Side-chain swaps in a nanobody against a DUF4435 protein

The target is a DUF4435 domain-containing protein from Campylobacterales.

Target sequence: MRIILHEGKDDKKYIKRICKEFNIKVSDDNFYEMGDKSSFFKENSSAYEYIKNNPRVSKILFVLDADYEKNDSKYGGYDNCEREIIKIRNNLKLFDISDYCITCNPNTKDGYFETLFFSCVPDDLKKCYNEFMTCSGFKEKENYKTIMTKLHELSSPSKPYDYEHPNFEDIVEKLKNLFKEEN

Starting nanobody, numbered sequentially rather than by an antibody scheme: QVQLVETGGGLVQPGGSLRLSCTASGYTFGDYGMNWVRQAPGKGLEWLSGIRSDGSITYYVDSVKGRFTISRDNAKNTLYLQMNSLQPDDTAVYFCARGSTITLSIGFFAYWGQGTQVTVSS

In silico complex, binder last:
Amino acid sequence: MRIILHEGKDDKKYIKRICKEFNIKVSDDNFYEMGDKSSFFKENSSAYEYIKNNPRVSKILFVLDADYEKNDSKYGGYDNCEREIIKIRNNLKLFDISDYCITCNPNTKDGYFETLFFSCVPDDLKKCYNEFMTCSGFKEKENYKTIMTKLHELSSPSKPYDYEHPNFEDIVEKLKNLFKEEN
Amino acid sequence: QVQLVETGGGLVQPGGSLRLSCTASGYTFGDYGMNWVRQAPGKGLEWLSGIRSDGSITYYVDSVKGRFTISRDNAKNTLYLQMNSLQPDDTAVYFCARGSTITLSIGFFAYWGQGTQVTVSS
Repeated sequence: MRIILHEGKDDKKYIKRICKEFNIKVSDDNFYEMGDKSSFFKENSSAYEYIKNNPRVSKILFVLDADYEKNDSKYGGYDNCEREIIKIRNNLKLFDISDYCITCNPNTKDGYFETLFFSCVPDDLKKCYNEFMTCSGFKEKENYKTIMTKLHELSSPSKPYDYEHPNFEDIVEKLKNLFKEEN
Repeated sequence: QVQLVETGGGLVQPGGSLRLSCTASGYTFGDYGMNWVRQAPGKGLEWLSGIRSDGSITYYVDSVKGRFTISRDNAKNTLYLQMNSLQPDDTAVYFCARGSTITLSIGFFAYWGQGTQVTVSS
């Protein structure tokens, strides 16, 4: 059984969209919601007790946001996140059956899964959306990421994202390999 | 063909030192992060250390931090592991493994070598 560990409900939705694009069959049984980023780094998280007590789990993919170093000096930003996810995988004896994908802006190596999607949106559209978010005051909202995502999806309803863009190579390849048959 | 060849293993007494080398061919070595991984007898794989493609960032597991030093020479397509203060628990087969251009991740189907045996025994 192959398991994807993810933070929240939106991450599961985003992963399912990518899997559909590449004809990767997934079910709800393939997903385990961690609840938050900090749960990835706690050895006593319920996900790890579930895996420990379930010998049918054969491969694991960790999917977590980089976030920002300014928000969390220990776990925030790509480099801190990579260091700590390797460490927890090693401490739990999961290194040989697991892999990870840290979702972010590939250029700055910080941010979120939504930031990855927006890295693939044309620059002229992003400039237009950013100007709207600024002049409307929506940039100051706590849910501004959701507002921008909906704005773009309404603007480009049939194919809002180009999953063939190089920025998606890491997550696409790791999802393919997670479900690839051994022998 | 991507090929990784580990050398420098052998028998050493507790407290001794070894330097492992990993020679790469069949790809642009300087574009990829690299890792050292070991497997003790009857145990699973343990990640030890990783280094980014340009050598700017290094990572270590706590059990080897301060004793082991990862380095690379991109002009020679070679990865190194300097191992000091070796103890019997360091006895294992040591592998180098290629990361990605973006991450240290070796994936489920990593490129790695045949390994080199390190034995720490009095």

All structures and binding changes here are computed predictions, not lab measurements.

Q: Is the nanobody mutant p.Arg52Asp an improvement over the starting design, our first baseline?

A: No, it's a predicted step backward. Arg52, in CDR2, forms salt bridges with the target's Asp79 and Glu82, despite sitting near its Lys109. With aspartate, the nanobody cannot be placed reliably. The likely cause is that a negative charge now faces two acids.

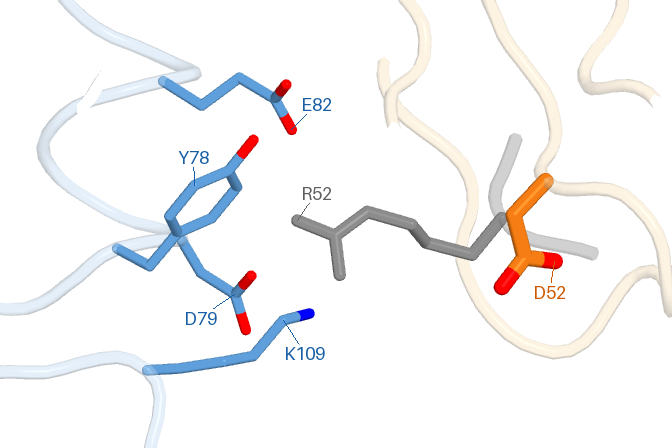
The p.Arg52Asp swap, old side chain in gray and new in orange, with target Tyr78, Asp79, Glu82 and Lys109 in blue. These views use one predicted model apiece and draw its polar contacts as dashes; only those that persist from model to model count as bonds in the text.

Q: How's binding affected by p.Ser105Lys?

A: Very negatively, in the prediction. Ser105, in CDR3, hydrogen-bonds to the target's Asp99 and rests against its Tyr100, which it also bonds through the backbone. Lysine might seem a natural partner for Asp99, but no convincing complex emerges, perhaps because the long side chain doesn't fit.

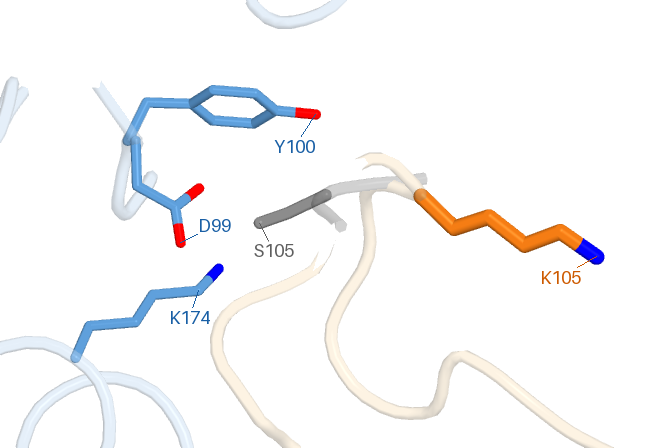
The p.Ser105Lys swap beside target Asp99, Tyr100 and Lys174.

Q: Following p.Ser105Arg, how does the nanobody compare with the baseline?

A: It's predicted to bind far worse. A bulky, charged group replaces the small hydroxyl next to target Asp99, and the binding position becomes uncertain. As with lysine, an opposite charge doesn't seem to make up for the extra size.

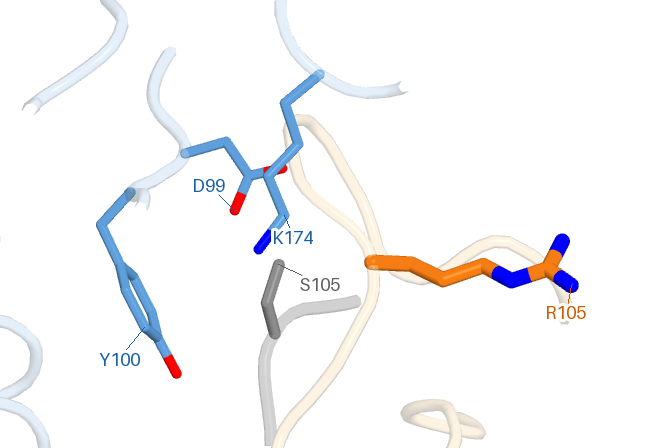
The p.Ser105Arg mutant laid onto the baseline pose, with target Asp99, Tyr100 and Lys174.

Q: How would you describe the impact of p.Phe108Val on binding?

A: Negative, going by the prediction. Phe108, in CDR3, spreads its ring across the target's Lys59, Ile97, Ser98, Asp99, Asn177 and Leu178. The mutant has no dependable bound structure. Valine is hydrophobic too, but probably too short to cover this patch.

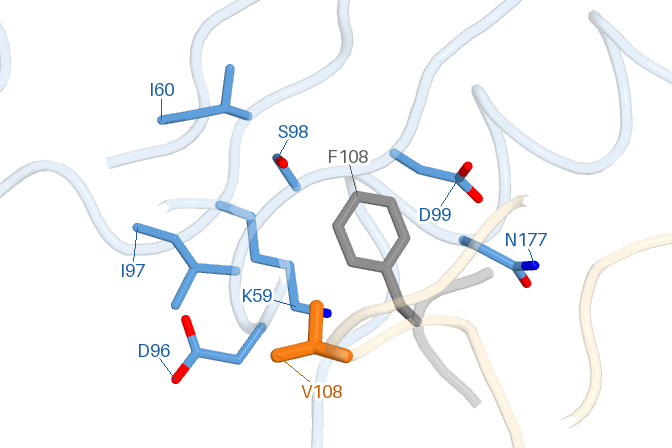
The p.Phe108Val swap among target residues including Lys59, Ile97, Ser98, Asp99 and Asn177.

Q: Does the p.Ser105Glu mutant bind more tightly than the baseline does?

A: No, it's expected to bind much less tightly. The serine's hydrogen bond to target Asp99 gives way to an arrangement too uncertain to read. Repulsion between acids could contribute, but positive charges fail here too, so size and the missing hydroxyl are likelier common causes.

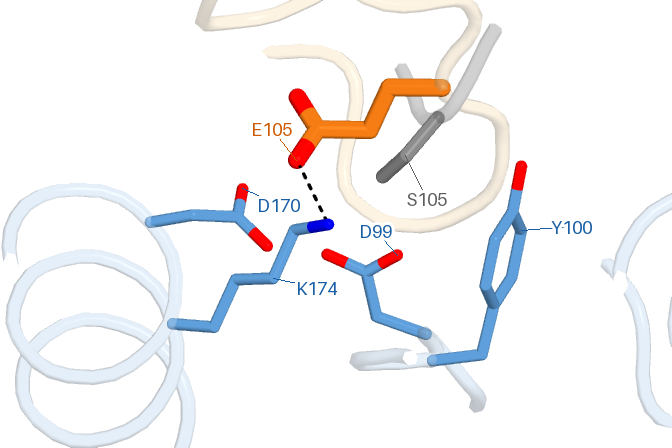
The p.Ser105Glu swap with target Asp99, Tyr100, Asp170 and Lys174.

Q: Does p.Thr103Ser improve binding, or is it a liability?

A: It improves predicted binding, and this mutant becomes the baseline. Thr103, in CDR3, only grazes the target's Tyr78, Glu82, Tyr100, Asp170 and Lys174, whereas serine settles against Tyr78. Nearby, nanobody Ile102 gains contact with target Asp170, and nanobody Ser105 adds a hydrogen bond to target Lys174. Dropping threonine's methyl group may let the loop seat better.

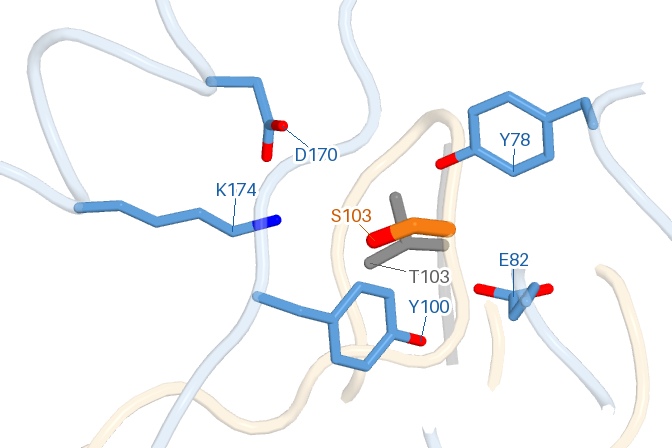
The p.Thr103Ser swap with target Tyr78, Glu82, Tyr100, Asp170 and Lys174.

Q: Is the p.Ser105Ile mutant an improvement over this baseline?

A: No, the prediction makes it a step backward. Isoleucine touches the target's Asp99 but keeps none of serine's hydrogen bonds to Asp99, Tyr100 and Lys174. Contacts shift elsewhere too: nanobody Tyr59 gains a hydrogen bond to target Glu82, while framework Leu45 leaves target Asp96. A greasy contact seems a poor substitute for the polar network.

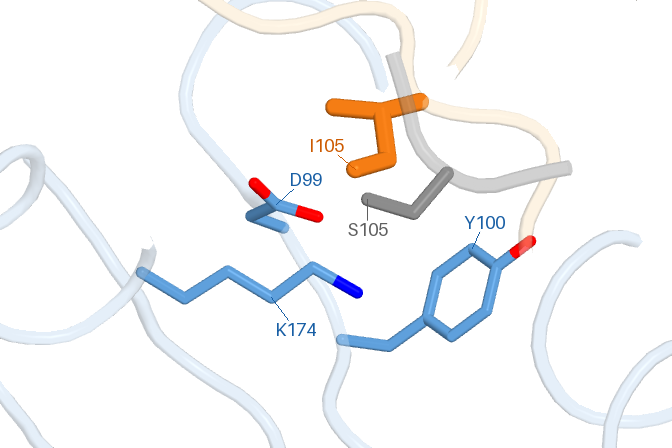
The p.Ser105Ile swap beside target Asp99, Tyr100 and Lys174.

Q: How's binding affected by p.Phe109Met?

A: It isn't, really, as computed, so the baseline keeps phenylalanine. Neither side chain makes consistent contact with the target from this CDR3 position, which probably explains the tolerance. Elsewhere, nanobody Leu104 picks up contact with target Ile86, and nanobody Arg52 loses contact with target Tyr78.

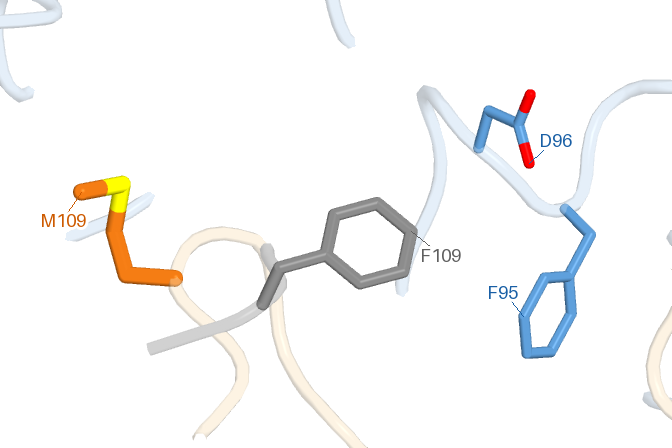
The p.Phe109Met swap with target Phe95 and Asp96.

Q: Following p.Ile106Asp, how does the nanobody compare with the baseline?

A: It's predicted to bind better, and the swap joins Ser103 in the baseline. Ile106, in CDR3, leans on the target's Phe95. Aspartate instead forms a salt bridge with its Arg89, which apparently outweighs having the like-charged Asp99 nearby. Nanobody Ser105 also gains a hydrogen bond to the backbone of target Tyr100, and nanobody Phe108 reaches target Ile60.

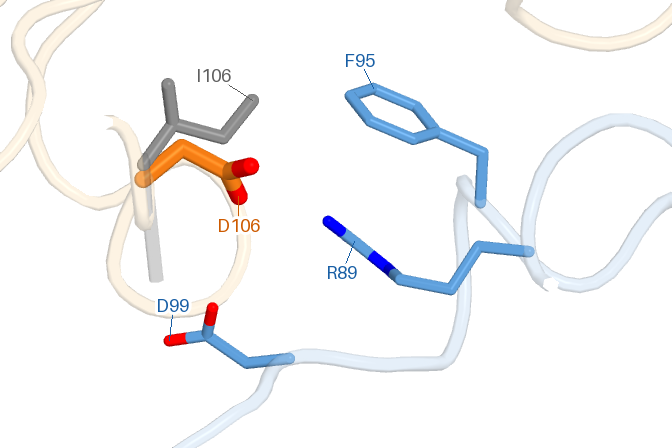
The p.Ile106Asp swap with target Arg89, Phe95 and Asp99.

Q: How would you describe the impact of p.Gly107Ile on binding?

A: Strongly negative, as modelled. Gly107, in CDR3, hydrogen-bonds through its backbone to target Asp99, and the isoleucine mutant yields no trustworthy complex. That close approach may depend on glycine's lack of a side chain, or on the backbone angles it allows.

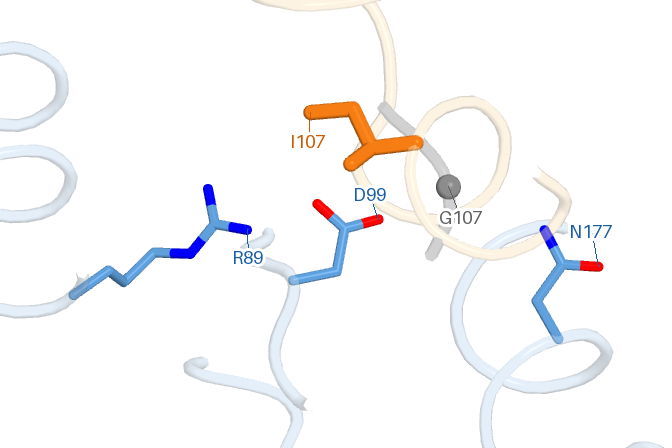
The p.Gly107Ile mutant laid onto the baseline pose, with target Arg89, Asp99 and Asn177.

Q: Does the p.Phe108Asn mutant bind more tightly than the baseline does?

A: No, less tightly, by prediction. Of the broad target patch under the ring, asparagine keeps only Asn177. Hydrogen bonds appear elsewhere, including one from nanobody Ser100 to target Asp170, but nanobody Ser103 slips off target Tyr78. The new bonds apparently can't replace the aromatic packing.

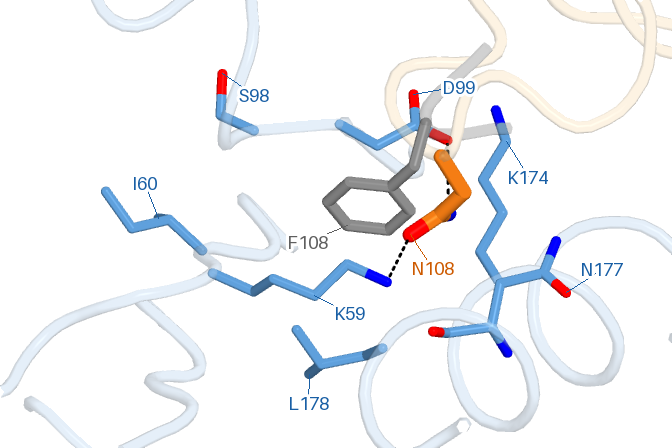
The p.Phe108Asn swap among target residues including Lys59, Ile60, Asn177 and Leu178.

Q: Does p.Gly107Lys improve binding, or is it a liability?

A: It's a major predicted liability. Glycine's backbone hydrogen bond to target Asp99 dwindles to a glancing contact, and nanobody Ser105 loses its bond to the backbone of target Tyr100. Two very different side chains now fail here, suggesting that the loop needs glycine's size or flexibility.

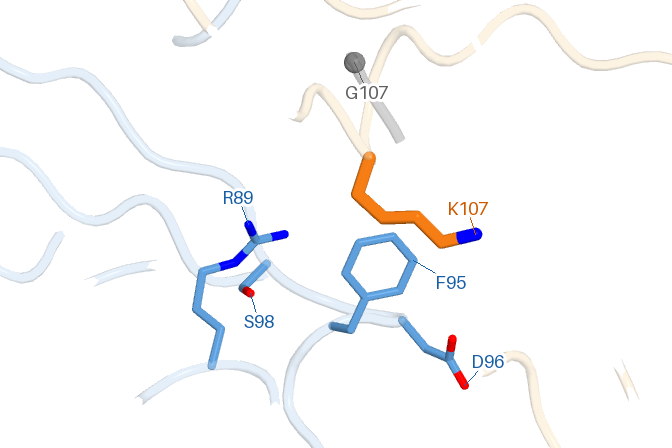
The p.Gly107Lys swap, with the old nanobody laid onto the new pose, near target Arg89, Phe95, Asp96 and Ser98.

Q: Is the p.Ser105Met mutant an improvement over the baseline?

A: No, it's a large step backward in predicted binding. Methionine lies against the target's Ile86, Phe95 and Tyr100, but serine's hydrogen bonds to Asp99, Tyr100 and Lys174 are gone. Nanobody Ser103 takes up a bond to Lys174, yet neither that nor the added hydrophobic contact seems to compensate.

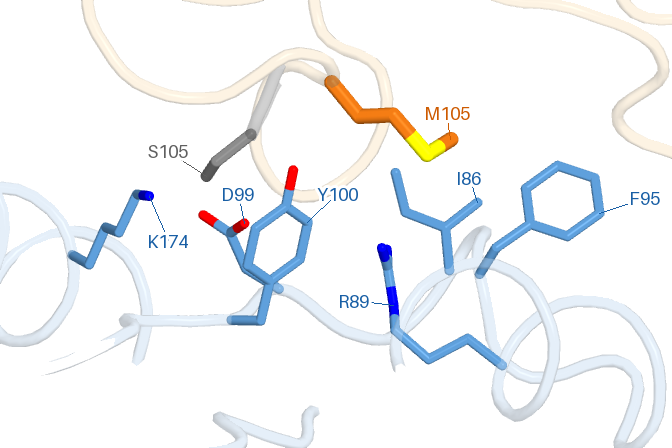
The p.Ser105Met swap with target Ile86, Arg89, Phe95, Asp99, Tyr100 and Lys174.

Q: How's binding affected by p.Ser103Arg?

A: Very negatively, as computed. Serine sits against target Tyr78, while the arginine mutant finds no well-defined place on the target. With no new contacts to inspect, crowding by the much longer side chain is only a plausible guess.

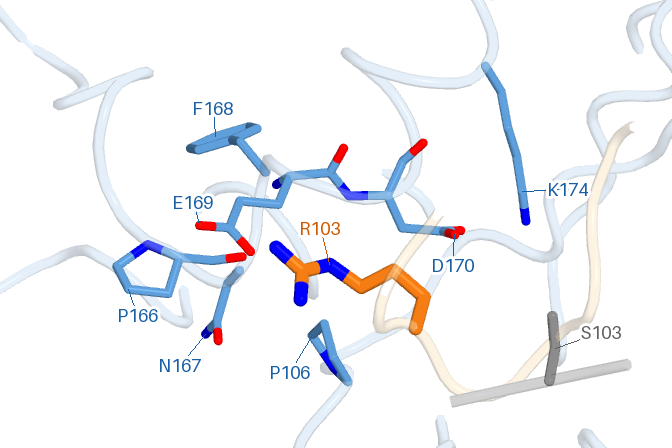
The p.Ser103Arg mutant laid onto the baseline pose, with target residues including Glu169, Asp170 and Lys174.

Q: Following p.Ser103Asn, how does the nanobody compare with the baseline?

A: It's expected to bind better, so the baseline now carries Asn103 and Asp106. Asparagine keeps the contact with target Tyr78, adds a hydrogen bond to it, and reaches the target's Glu82 and Tyr100. Nanobody Tyr59 gains a hydrogen bond to Glu82, though nanobody Ser105 loses its bond to Tyr100's backbone. The neutral amide seems long enough to bridge this polar, aromatic patch without crowding it.

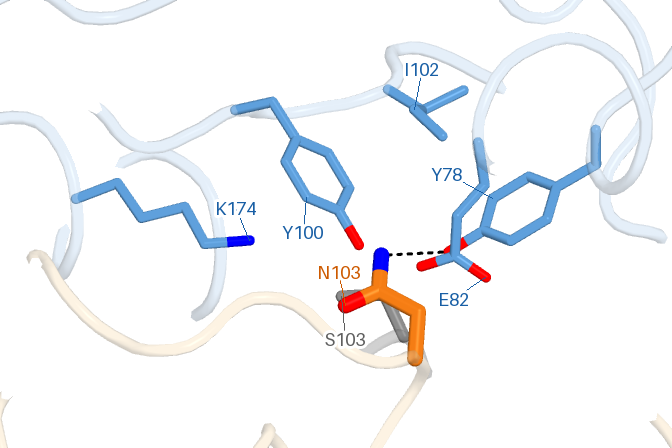
The p.Ser103Asn swap with target Tyr78, Glu82, Tyr100, Ile102 and Lys174.

Q: How would you describe the impact of p.Ser105His on binding?

A: Strongly negative, in the prediction. Histidine keeps the contacts with target Tyr100 but trades hydrogen bonds to the target's Asp99 and Lys174 for one to Arg89. Nanobody Asn103 and Leu104 both lose their packing against target Glu82, suggesting that the ring pushes the loop out of position.

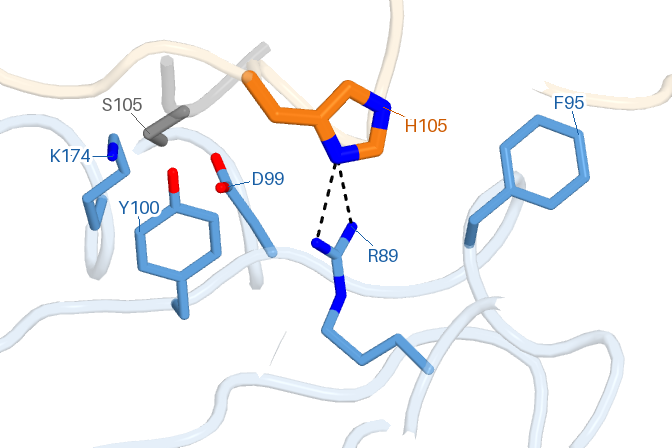
The p.Ser105His swap with target Arg89, Phe95, Asp99, Tyr100 and Lys174.

Q: Does the p.Phe108Thr mutant bind more tightly than the baseline does?

A: No, its modelled binding is far weaker. The ring that spans the target's Ile60, Ile97, Leu178 and their neighbours is gone, and no reliable complex is found. Like valine and asparagine, threonine probably offers too little surface.

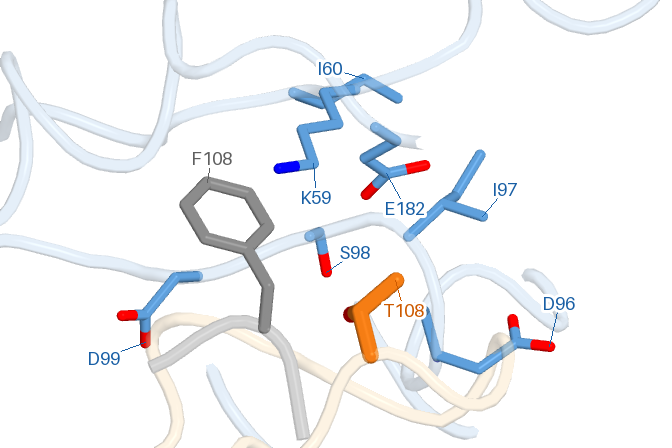
The p.Phe108Thr mutant laid onto the baseline pose, with target residues including Lys59, Ile60, Ile97 and Asp99.

Q: Does p.Asn103Asp improve binding, or is it a liability?

A: It's predicted to be a serious liability. Asparagine hydrogen-bonds to target Tyr78 and touches the target's Glu82 and Tyr100, while aspartate leaves the docking unresolved. The two are nearly the same shape, so the likely trouble is a negative charge beside Glu82, the loss of a hydrogen-bond donor, or both.

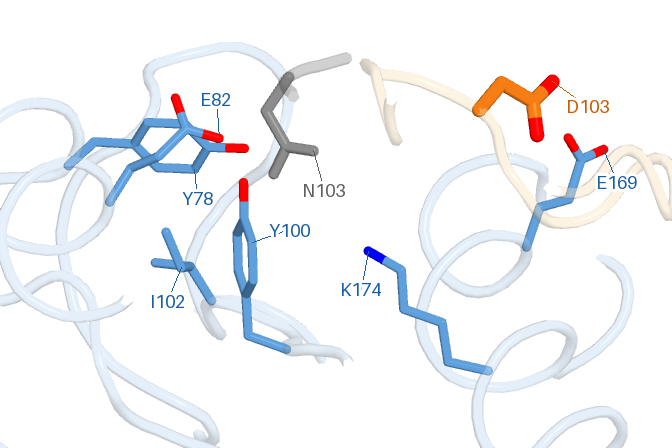
The p.Asn103Asp mutant laid onto the baseline pose, with target residues including Tyr78, Glu82 and Tyr100.

The best design overall carries p.Thr103Asn, reached by way of serine, and p.Ile106Asp. Its predicted binding is far better than the starting nanobody's, and its interface is modelled with confidence.

Final sequence: QVQLVETGGGLVQPGGSLRLSCTASGYTFGDYGMNWVRQAPGKGLEWLSGIRSDGSITYYVDSVKGRFTISRDNAKNTLYLQMNSLQPDDTAVYFCARGSTINLSDGFFAYWGQGTQVTVSS

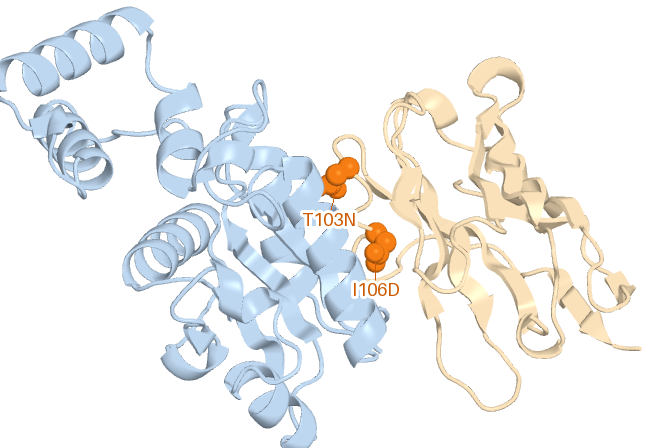
The whole final complex, target in pale blue and nanobody in pale orange, with the changed side chains Asn103 and Asp106 as orange spheres.

The predictions favor a binder whose CDR3 fits closely along the target strand around Asp99 and Tyr100. Nanobody position 105 does best as a small, hydrogen-bonding serine, with every larger replacement tried faring worse, whatever its charge. Position 107 favors glycine, whose backbone bonds to target Asp99, and 108 favors a broad aromatic ring over smaller side chains. At 103, a compact, neutral polar residue suits the target's Tyr78 and Glu82, with asparagine the best tried. At 106, an acid paired with target Arg89 beats isoleucine. Position 109 accepts methionine about as well as phenylalanine.

Outside that loop, the predictions favor keeping the nanobody's positive Arg52 against target Asp79 and Glu82. Its Tyr59 bonds to the same pair, and framework Val37 and Trp47 cover the target's hydrophobic patch at Phe95, though no swap tests those three. The changes to avoid are added bulk at 105 or 107, a smaller side chain at 108, arginine or aspartate at 103, and a reversed charge at 52.